The starting design was a 119-residue nanobody, modelled against a RidA family protein with its CDR3 lying along a helical face and its CDR2 beside an acidic loop.

Target sequence: MSGVRQISSGSSFEALAGYSRAVVDGDWIHVSGTTGFDYLDMSIVDDAVQQTHQCFSNISAALAQADASLDDVVRVRYLLSDASLFAQVAPIFGHYFARARPAATAMVVGLIDPRMKIEIEVTARRGASSGA

Starting nanobody, numbered sequentially rather than by an antibody scheme: QVQLQESGGGLVQAGGSLRLSCAASGSTSNIAIMGWYRQAPGKLRELVAAIKNSGITKYADSVKGRFTISRDNAKNTVYLQMNSLKAEDTAVYYCNAEDRGPYSVRYYWGQGTQVTVSS

The predicted pose of the binder on its target:
């Protein structure tokens, strides 16, 4: 064993593509690119704002399994399907990360499923919020 | 603030059954999902089953067909019926509640209940 542990969400894509929902290496938690799908029923709403809320819920679920939260996030990448979405969703990022204030990148890219408007990737360090 | 209380764990022979219960109390109005996770020694917690307020369920592949999750919304209580138990089901089982507020998602955990399946 390499000392890292994997977290699975049960998504069929994890088995197909050979990846984990998150990888835990000591206090570091690397969360895979996370979509606006509801992982319980694999549904996705068309609205970018609601997809963004679902991304944060899915990320929070993965972090909670490693005893971490959004407040422990130190790095975030936002992948948007279209530049016009940024004005709608950026305030939401600010609300969820009001305390953590992670290092951030935002970019416009093609996403694998055309229904996806946003995908979010985070890295967290367990205990990062307690240093405040 | 949500408090979760599990019950129903114990020692059972392989092939046997157990029923776990978990009652949620406190500020429960925003609980969207309740469920069960389990943790074996040396592993992270893994999802066993989850249920939404709507009744939509999800199961880990390893328990499909053997475990059934149900929820009594009036009592804020979730149940896990575990049938055809196997040695690999031995773990601490944790009740979980996901509270989805505006701009926050909080996870609450119970203290855990031991399930031990003897061969």

Nothing was measured in a laboratory: the structures were predicted, and each effect was judged from the computed interface.

In CDR3, Tyr103 rested on the target's His53, Ile92 and His95, while Val105 and Tyr107 covered its helix from Ser57 to Ala64. In CDR2, Lys52 formed salt bridges with the target's Asp38 and Asp41, Ile56 lay against Asp41, and Lys58 joined Ile33 of CDR1 around the target's Leu40. Framework residues Tyr37, Leu44 and Trp109 extended the interface. Each step below made replacements in the incumbent, the best nanobody up to that point.

In step 1, Ile33Leu/Val105Asn/Tyr107Glu produced much weaker predicted binding. Ile33 had touched the target's Leu40, and Val105 and Tyr107 had covered small serines and alanines on its helix. The variant could not be placed with confidence. An amide and a carboxylate may have been costly to bury on so flat a surface, though no single replacement could be blamed.

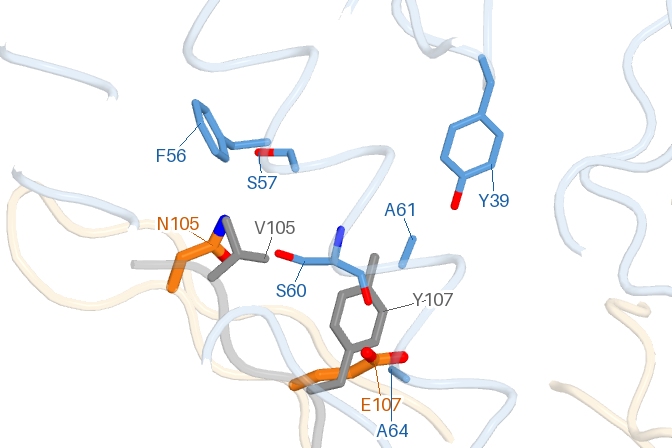
Val105Asn and Tyr107Glu overlaid on the earlier pose near target Ser57, Ser60, Ala61 and Ala64, with old side chains gray, new ones orange and target residues blue. Only one of the repeated predictions is pictured each time, with dashes for its possible hydrogen bonds; the text counts only contacts that most of the models share.

In step 2, the Glu98Phe/Tyr103Trp/Val105Phe form was predicted to perform far worse than the incumbent. All of these replacements enlarged CDR3 side chains, with positions 98 and 105 both facing the target's Ser57. No reliable pose emerged, perhaps because the helix offered no cavity for the added rings.

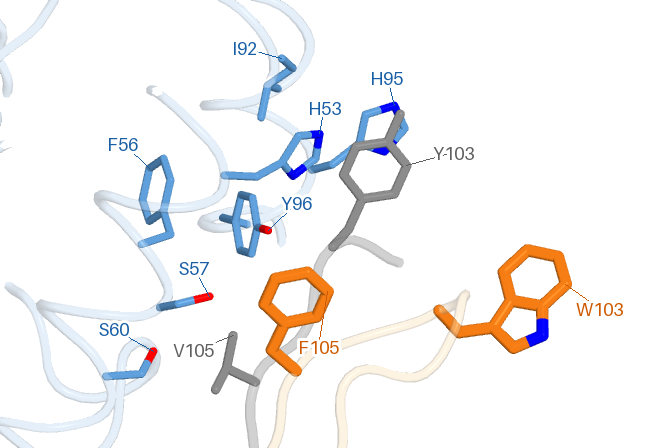
Val105Phe and Tyr103Trp overlaid on the earlier pose near target His53, Ser57, Ile92 and His95.

Step 3, Ile56Trp/Tyr103Asp, probably left binding indistinguishable from the incumbent's. In the model, Trp56 reached the target's Leu40 as well as Asp41. Asp103 gave up the tyrosine's packing for a backbone hydrogen bond to the target's His53, and the nanobody's Arg100 gained a salt bridge with Asp38. Either the ring at 103 was dispensable or the gains offset its loss.

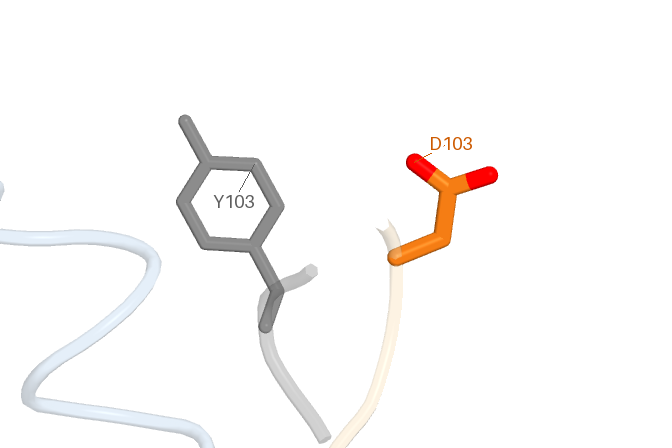
Tyr103Asp in the new pose, with no target residue close enough to be drawn.

What Thr57Ile/Ser104Ala/Tyr107Thr produced in step 4 was essentially unaltered predicted binding. Ile57 made no lasting contact, and Ala104 only brushed the target. Thr107 surrendered the tyrosine's cover of Ser60, Ala61 and Ala64, and Tyr103 lost its packing. The framework may have compensated, as Leu44 reached the target's Ala66 and Arg45 formed a backbone hydrogen bond with its Gln65.

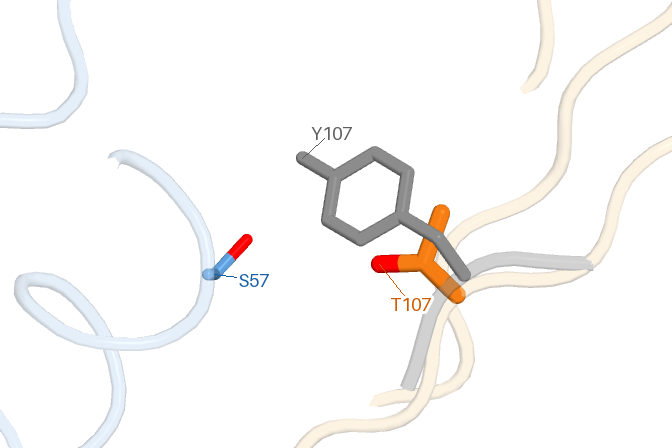
Tyr107Thr beside target Ser57.

The Ile56Lys/Tyr103Val form of step 5 did worse than the incumbent in the prediction. Lysine might have been expected to suit the target's Asp41, which Ile56 had touched, while valine was too short to span His53, Ile92 and His95 as tyrosine had. With the pose uncertain, no new salt bridge could be established.

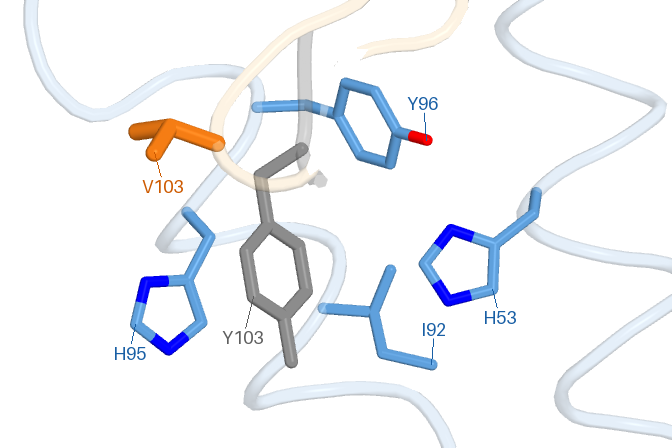
Tyr103Val overlaid on the earlier pose near target His53, Ile92, His95 and Tyr96.

Step 6, Ile56Tyr/Arg100Leu, gave a design expected to bind far more loosely, with no trustworthy pose. Arg100 had only grazed the target's Gln54 and Ser57, but leucine could offer these polar residues no hydrogen bond. Since a large ring at 56 had been accommodated in step 3, the loss of arginine was a plausible, unproven cause.

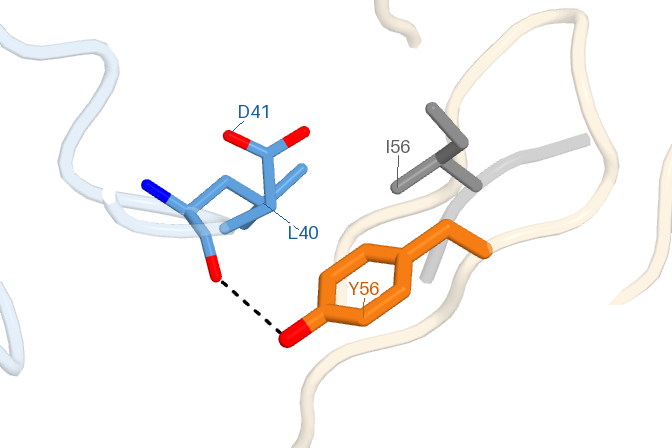
Ile56Tyr beside target Leu40 and Asp41.

In step 7, Ile56Lys/Tyr103Lys weakened predicted binding. Lysines replaced the side chains that had lain on the target's Asp41 and on its His53, Ile92 and His95, and the placement again became uncertain. Lys56 was shared with step 5, suggesting that a positive charge near an aspartate was not sufficient, although position 103 had changed both times.

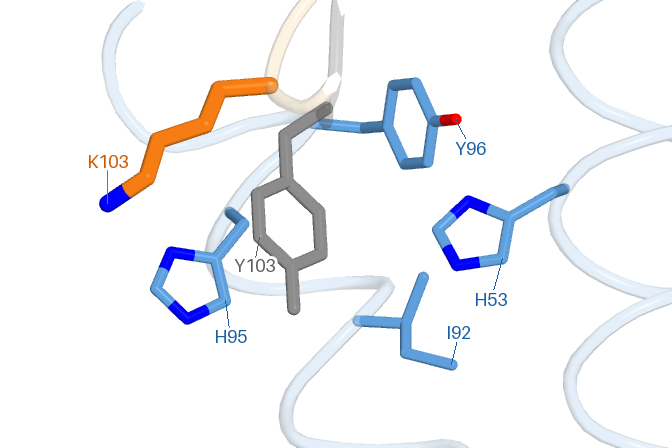
Tyr103Lys overlaid on the earlier pose near target His53, Ile92, His95 and Tyr96.

In step 8, the Ala50Ser/Tyr103Leu form was computed to fall far below the incumbent. Serine put a hydroxyl where Ala50 of CDR2 had just reached the target's nonpolar Leu40, and leucine removed the ring that had met His53 and His95. No dependable pose remained to explain so large an effect.

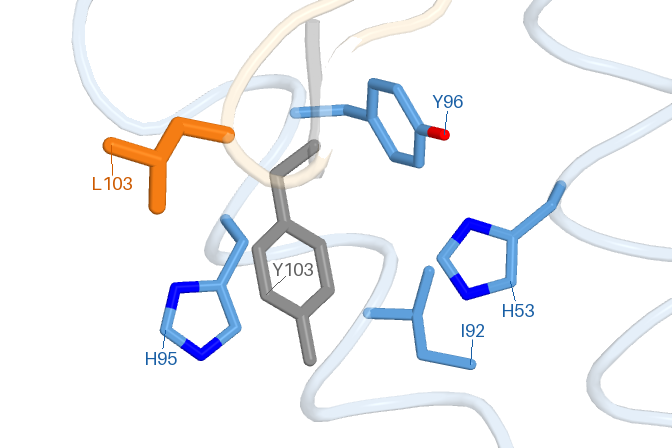
Tyr103Leu overlaid on the earlier pose near target His53, Ile92, His95 and Tyr96.

Step 9, Ile33Thr/Ser104Glu, was predicted to bind more tightly and became the incumbent. Ser104 had scarcely reached the target's Tyr96, whereas the longer glutamate lay against His95 and hydrogen-bonded to it. Thr33 drew back from the target's Leu40, and Ala50 settled against it. Tyr103 lost its packing, but Arg45 bonded to the backbone of the target's Gln65, and Glu98 to its Ser57. The gain seemed to involve a reseating of the whole nanobody.

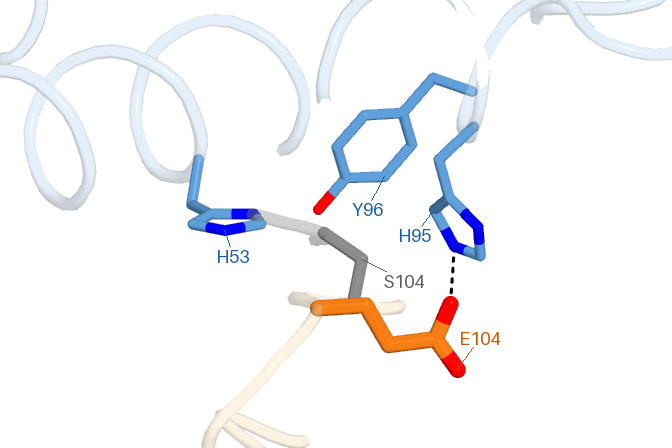
Ser104Glu near target His53, His95 and Tyr96.

What Tyr103Asn/Glu104Thr produced in step 10 was weaker predicted binding. Asn103 gained a backbone hydrogen bond to the target's His95, where the tyrosine had merely grazed His53. Thr104 still touched His95 but lacked the glutamate's hydrogen bond, and the link from Arg45 to the target's Gln65 disappeared. Those losses may have outweighed the gain.

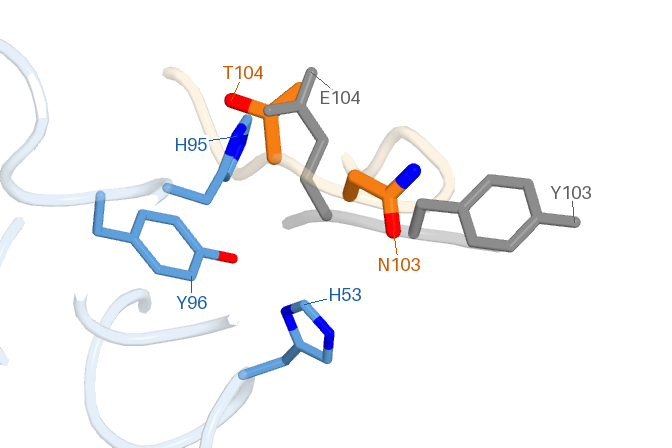
Glu104Thr and Tyr103Asn near target His53, His95 and Tyr96.

In step 11, the Ile56Pro/Val105Ala form fared far worse than the incumbent in the model and found no convincing pose. Val105 had rested on the target's Ser57 and made a backbone hydrogen bond to Tyr96. Alanine offered less surface to hold it there, while proline may have distorted CDR2 beside the target's Asp41.

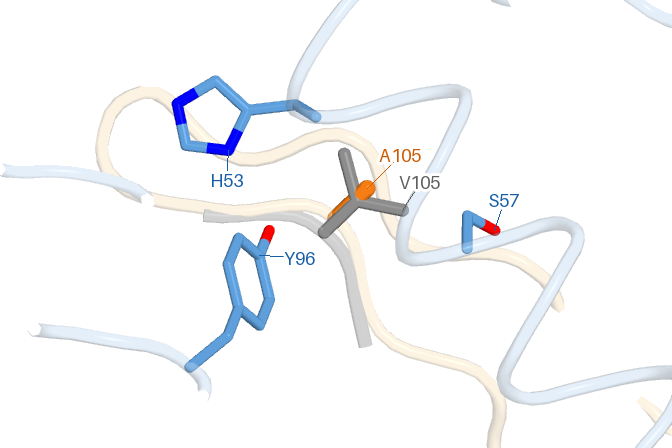
Val105Ala near target His53, Ser57 and Tyr96.

Step 12, Thr33Ile/Glu104Ser/Tyr107His, was expected to bind far more tightly and became the incumbent. The reversions restored Ile33's packing on the target's Leu40 and gave up the bond from 104 to His95. His107 covered the target's Ser60, Ala61 and Ala64, where the incumbent's tyrosine had touched Ser57 and Ala61.

This design differed from the start only by Tyr107His, so its advantage over the start belonged to that replacement. The starting tyrosine had covered the same residues, so contacts alone did not explain it. A compact ring able to donate and accept hydrogen bonds may simply have fitted the serine-bearing helix better.

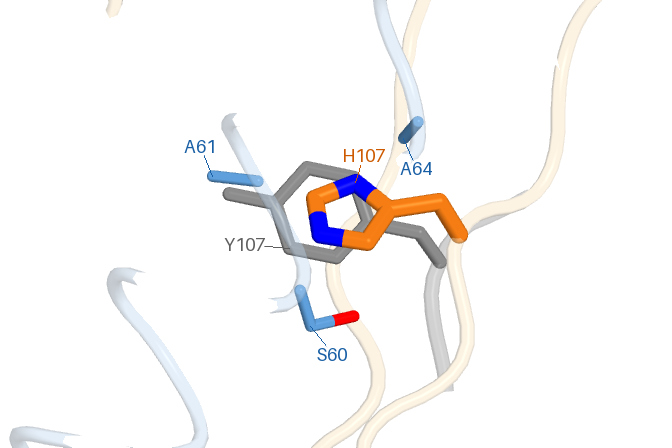
Tyr107His beside target Ser60, Ala61 and Ala64.

In step 13, Lys58Ile/Pro102Leu/Ser104Trp produced much weaker predicted binding. Lys58 had lain along the target's Leu40, while Pro102 and Ser104 had hovered near its Tyr96. The pose could no longer be trusted. Shortening the lysine, loosening the CDR3 turn and crowding it with tryptophan were all possible causes.

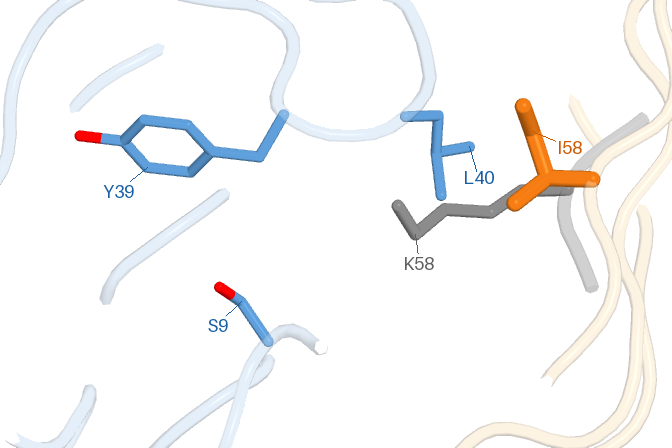
Lys58Ile near target Ser9, Tyr39 and Leu40.

The Ile33Arg/Tyr103His/Ser104Gly form of step 14 was predicted to perform worse than the incumbent. Arg33 kept contact with the target's Leu40 and added a salt bridge to Asp38, yet Ala50 left Leu40. His103 exchanged the tyrosine's packing for a backbone hydrogen bond to the target's His95, and Gly104 touched little. The new bridge apparently did not repay the lost packing, or perhaps the added flexibility of glycine.

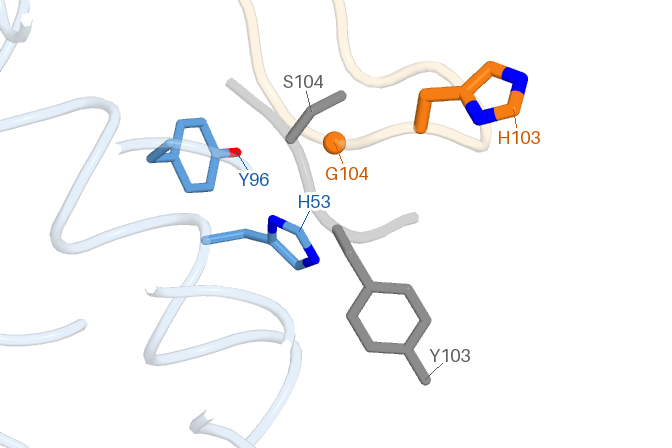
Tyr103His and Ser104Gly near target His53 and Tyr96.

Step 15, Ile33Thr/Ser104Ala, probably tightened binding, according to the prediction, and became the incumbent. Alanine packed on the target's Tyr96, which serine had only skimmed, plausibly because a methyl group suited the ring better than a hydroxyl. Thr33 again eased away from the target's Leu40, and Tyr103 left His53 and Ile92. The framework drew in, with Gly42 and Arg45 making backbone hydrogen bonds to the target's Arg5 and Gln65, and Leu44 reaching Ala66. The replacements' separate contributions were unresolved.

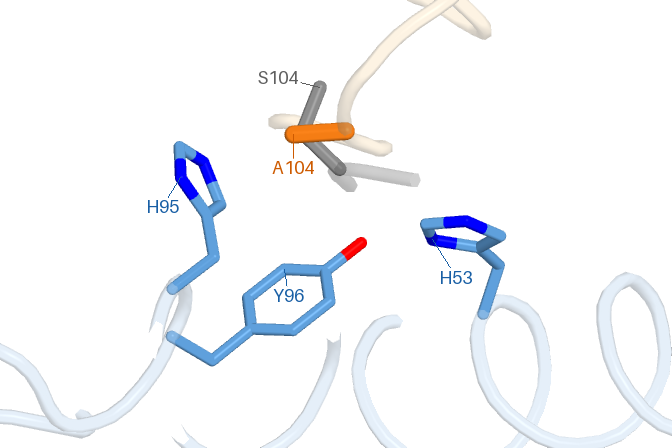
Ser104Ala near target His53, His95 and Tyr96.

What Ile56Thr/Asp99Asn/Ala104Ser produced in step 16 was a large fall in predicted binding. Position 56 stayed marginal to the target's Asp41, and position 99 made no lasting contact before or after. Ser104 lost the packing on the target's Tyr96, and although Tyr103 regained its old contacts, the framework let go of Gln65 and Ala66. Serine had served well in step 12, so an indirect effect of Asn99 on the shape of CDR3 was also possible.

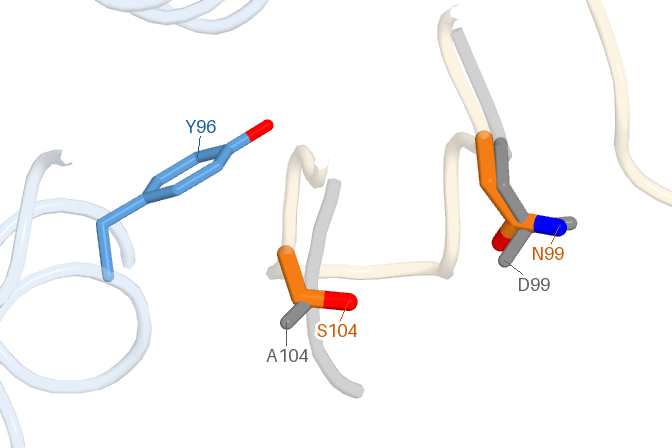
Ala104Ser and Asp99Asn, with target Tyr96.

In step 17, the Asn53Ser/Ala104Glu form was computed to be on a par with the incumbent, which was retained. Position 53 in CDR2 stayed clear of the target. Glu104 kept the contact with the target's Tyr96 and added packing and a hydrogen bond to His95, a gain perhaps cancelled by the cost of stripping water from a carboxylate.

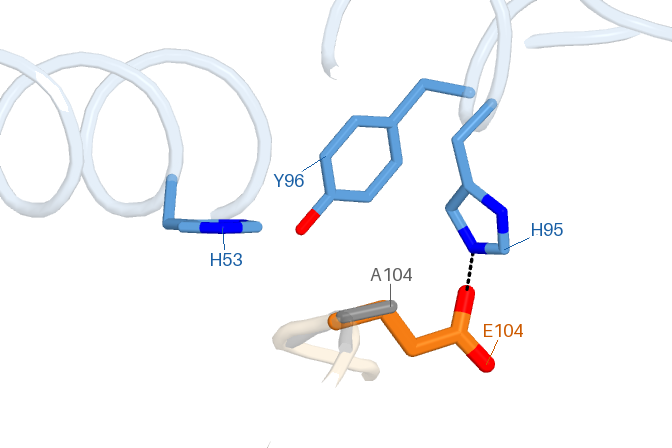
Ala104Glu near target His53, His95 and Tyr96.

The best design overall was that of step 15, carrying Ile33Thr/Ser104Ala/Tyr107His relative to the start. It was predicted to bind far better than the starting nanobody, with a confidently modelled interface.

Final sequence: QVQLQESGGGLVQAGGSLRLSCAASGSTSNIATMGWYRQAPGKLRELVAAIKNSGITKYADSVKGRFTISRDNAKNTVYLQMNSLKAEDTAVYYCNAEDRGPYAVRHYWGQGTQVTVSS

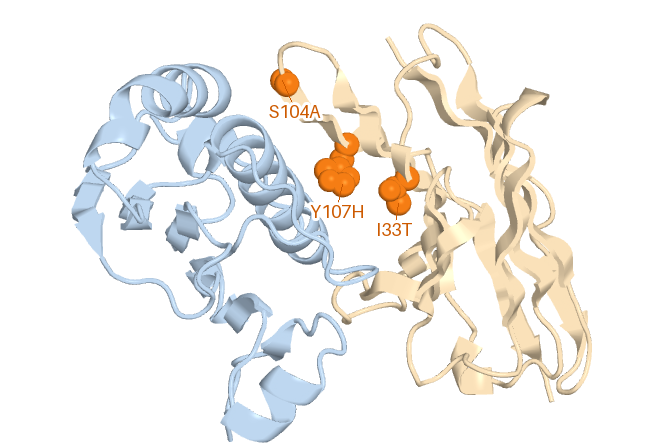
The final complex, with the target pale blue, the nanobody pale orange and the side chains that differ from the start as orange spheres.

The predictions favored compact side chains against this target's helical face. The clearest preference was for histidine at nanobody position 107, which in the final model lay on the target's Ser57 and hydrogen-bonded to it. Valine suited 105, against His53 and Ser57, and alanine or glutamate suited 104, against Tyr96. Polar Glu98 and Arg100 supplied hydrogen bonds to the target's Ser57 and Gln54. Tyr103 was retained, although its packing was not required.

At the acidic loop, the favored design kept Lys52 between the target's Asp38 and Asp41, with Ala50 and Lys58 against Leu40 and a small threonine at 33. Its framework held the far end of the site through nonpolar Leu44, aromatic Tyr37 and Trp109, and backbone bonds from Gly42 and Arg45. Lys52 and these framework positions were never varied, so their importance was inferred from contacts.

The predictions argued against replacing Val105, putting bulky nonpolar groups at 98, 100 or 104, or adding positive charge at 33 or 56 merely because aspartates lay nearby. Each of these cautions came from combined replacements. Together they suggested that a new contact helped only when CDR3 and the framework could both stay seated on the target.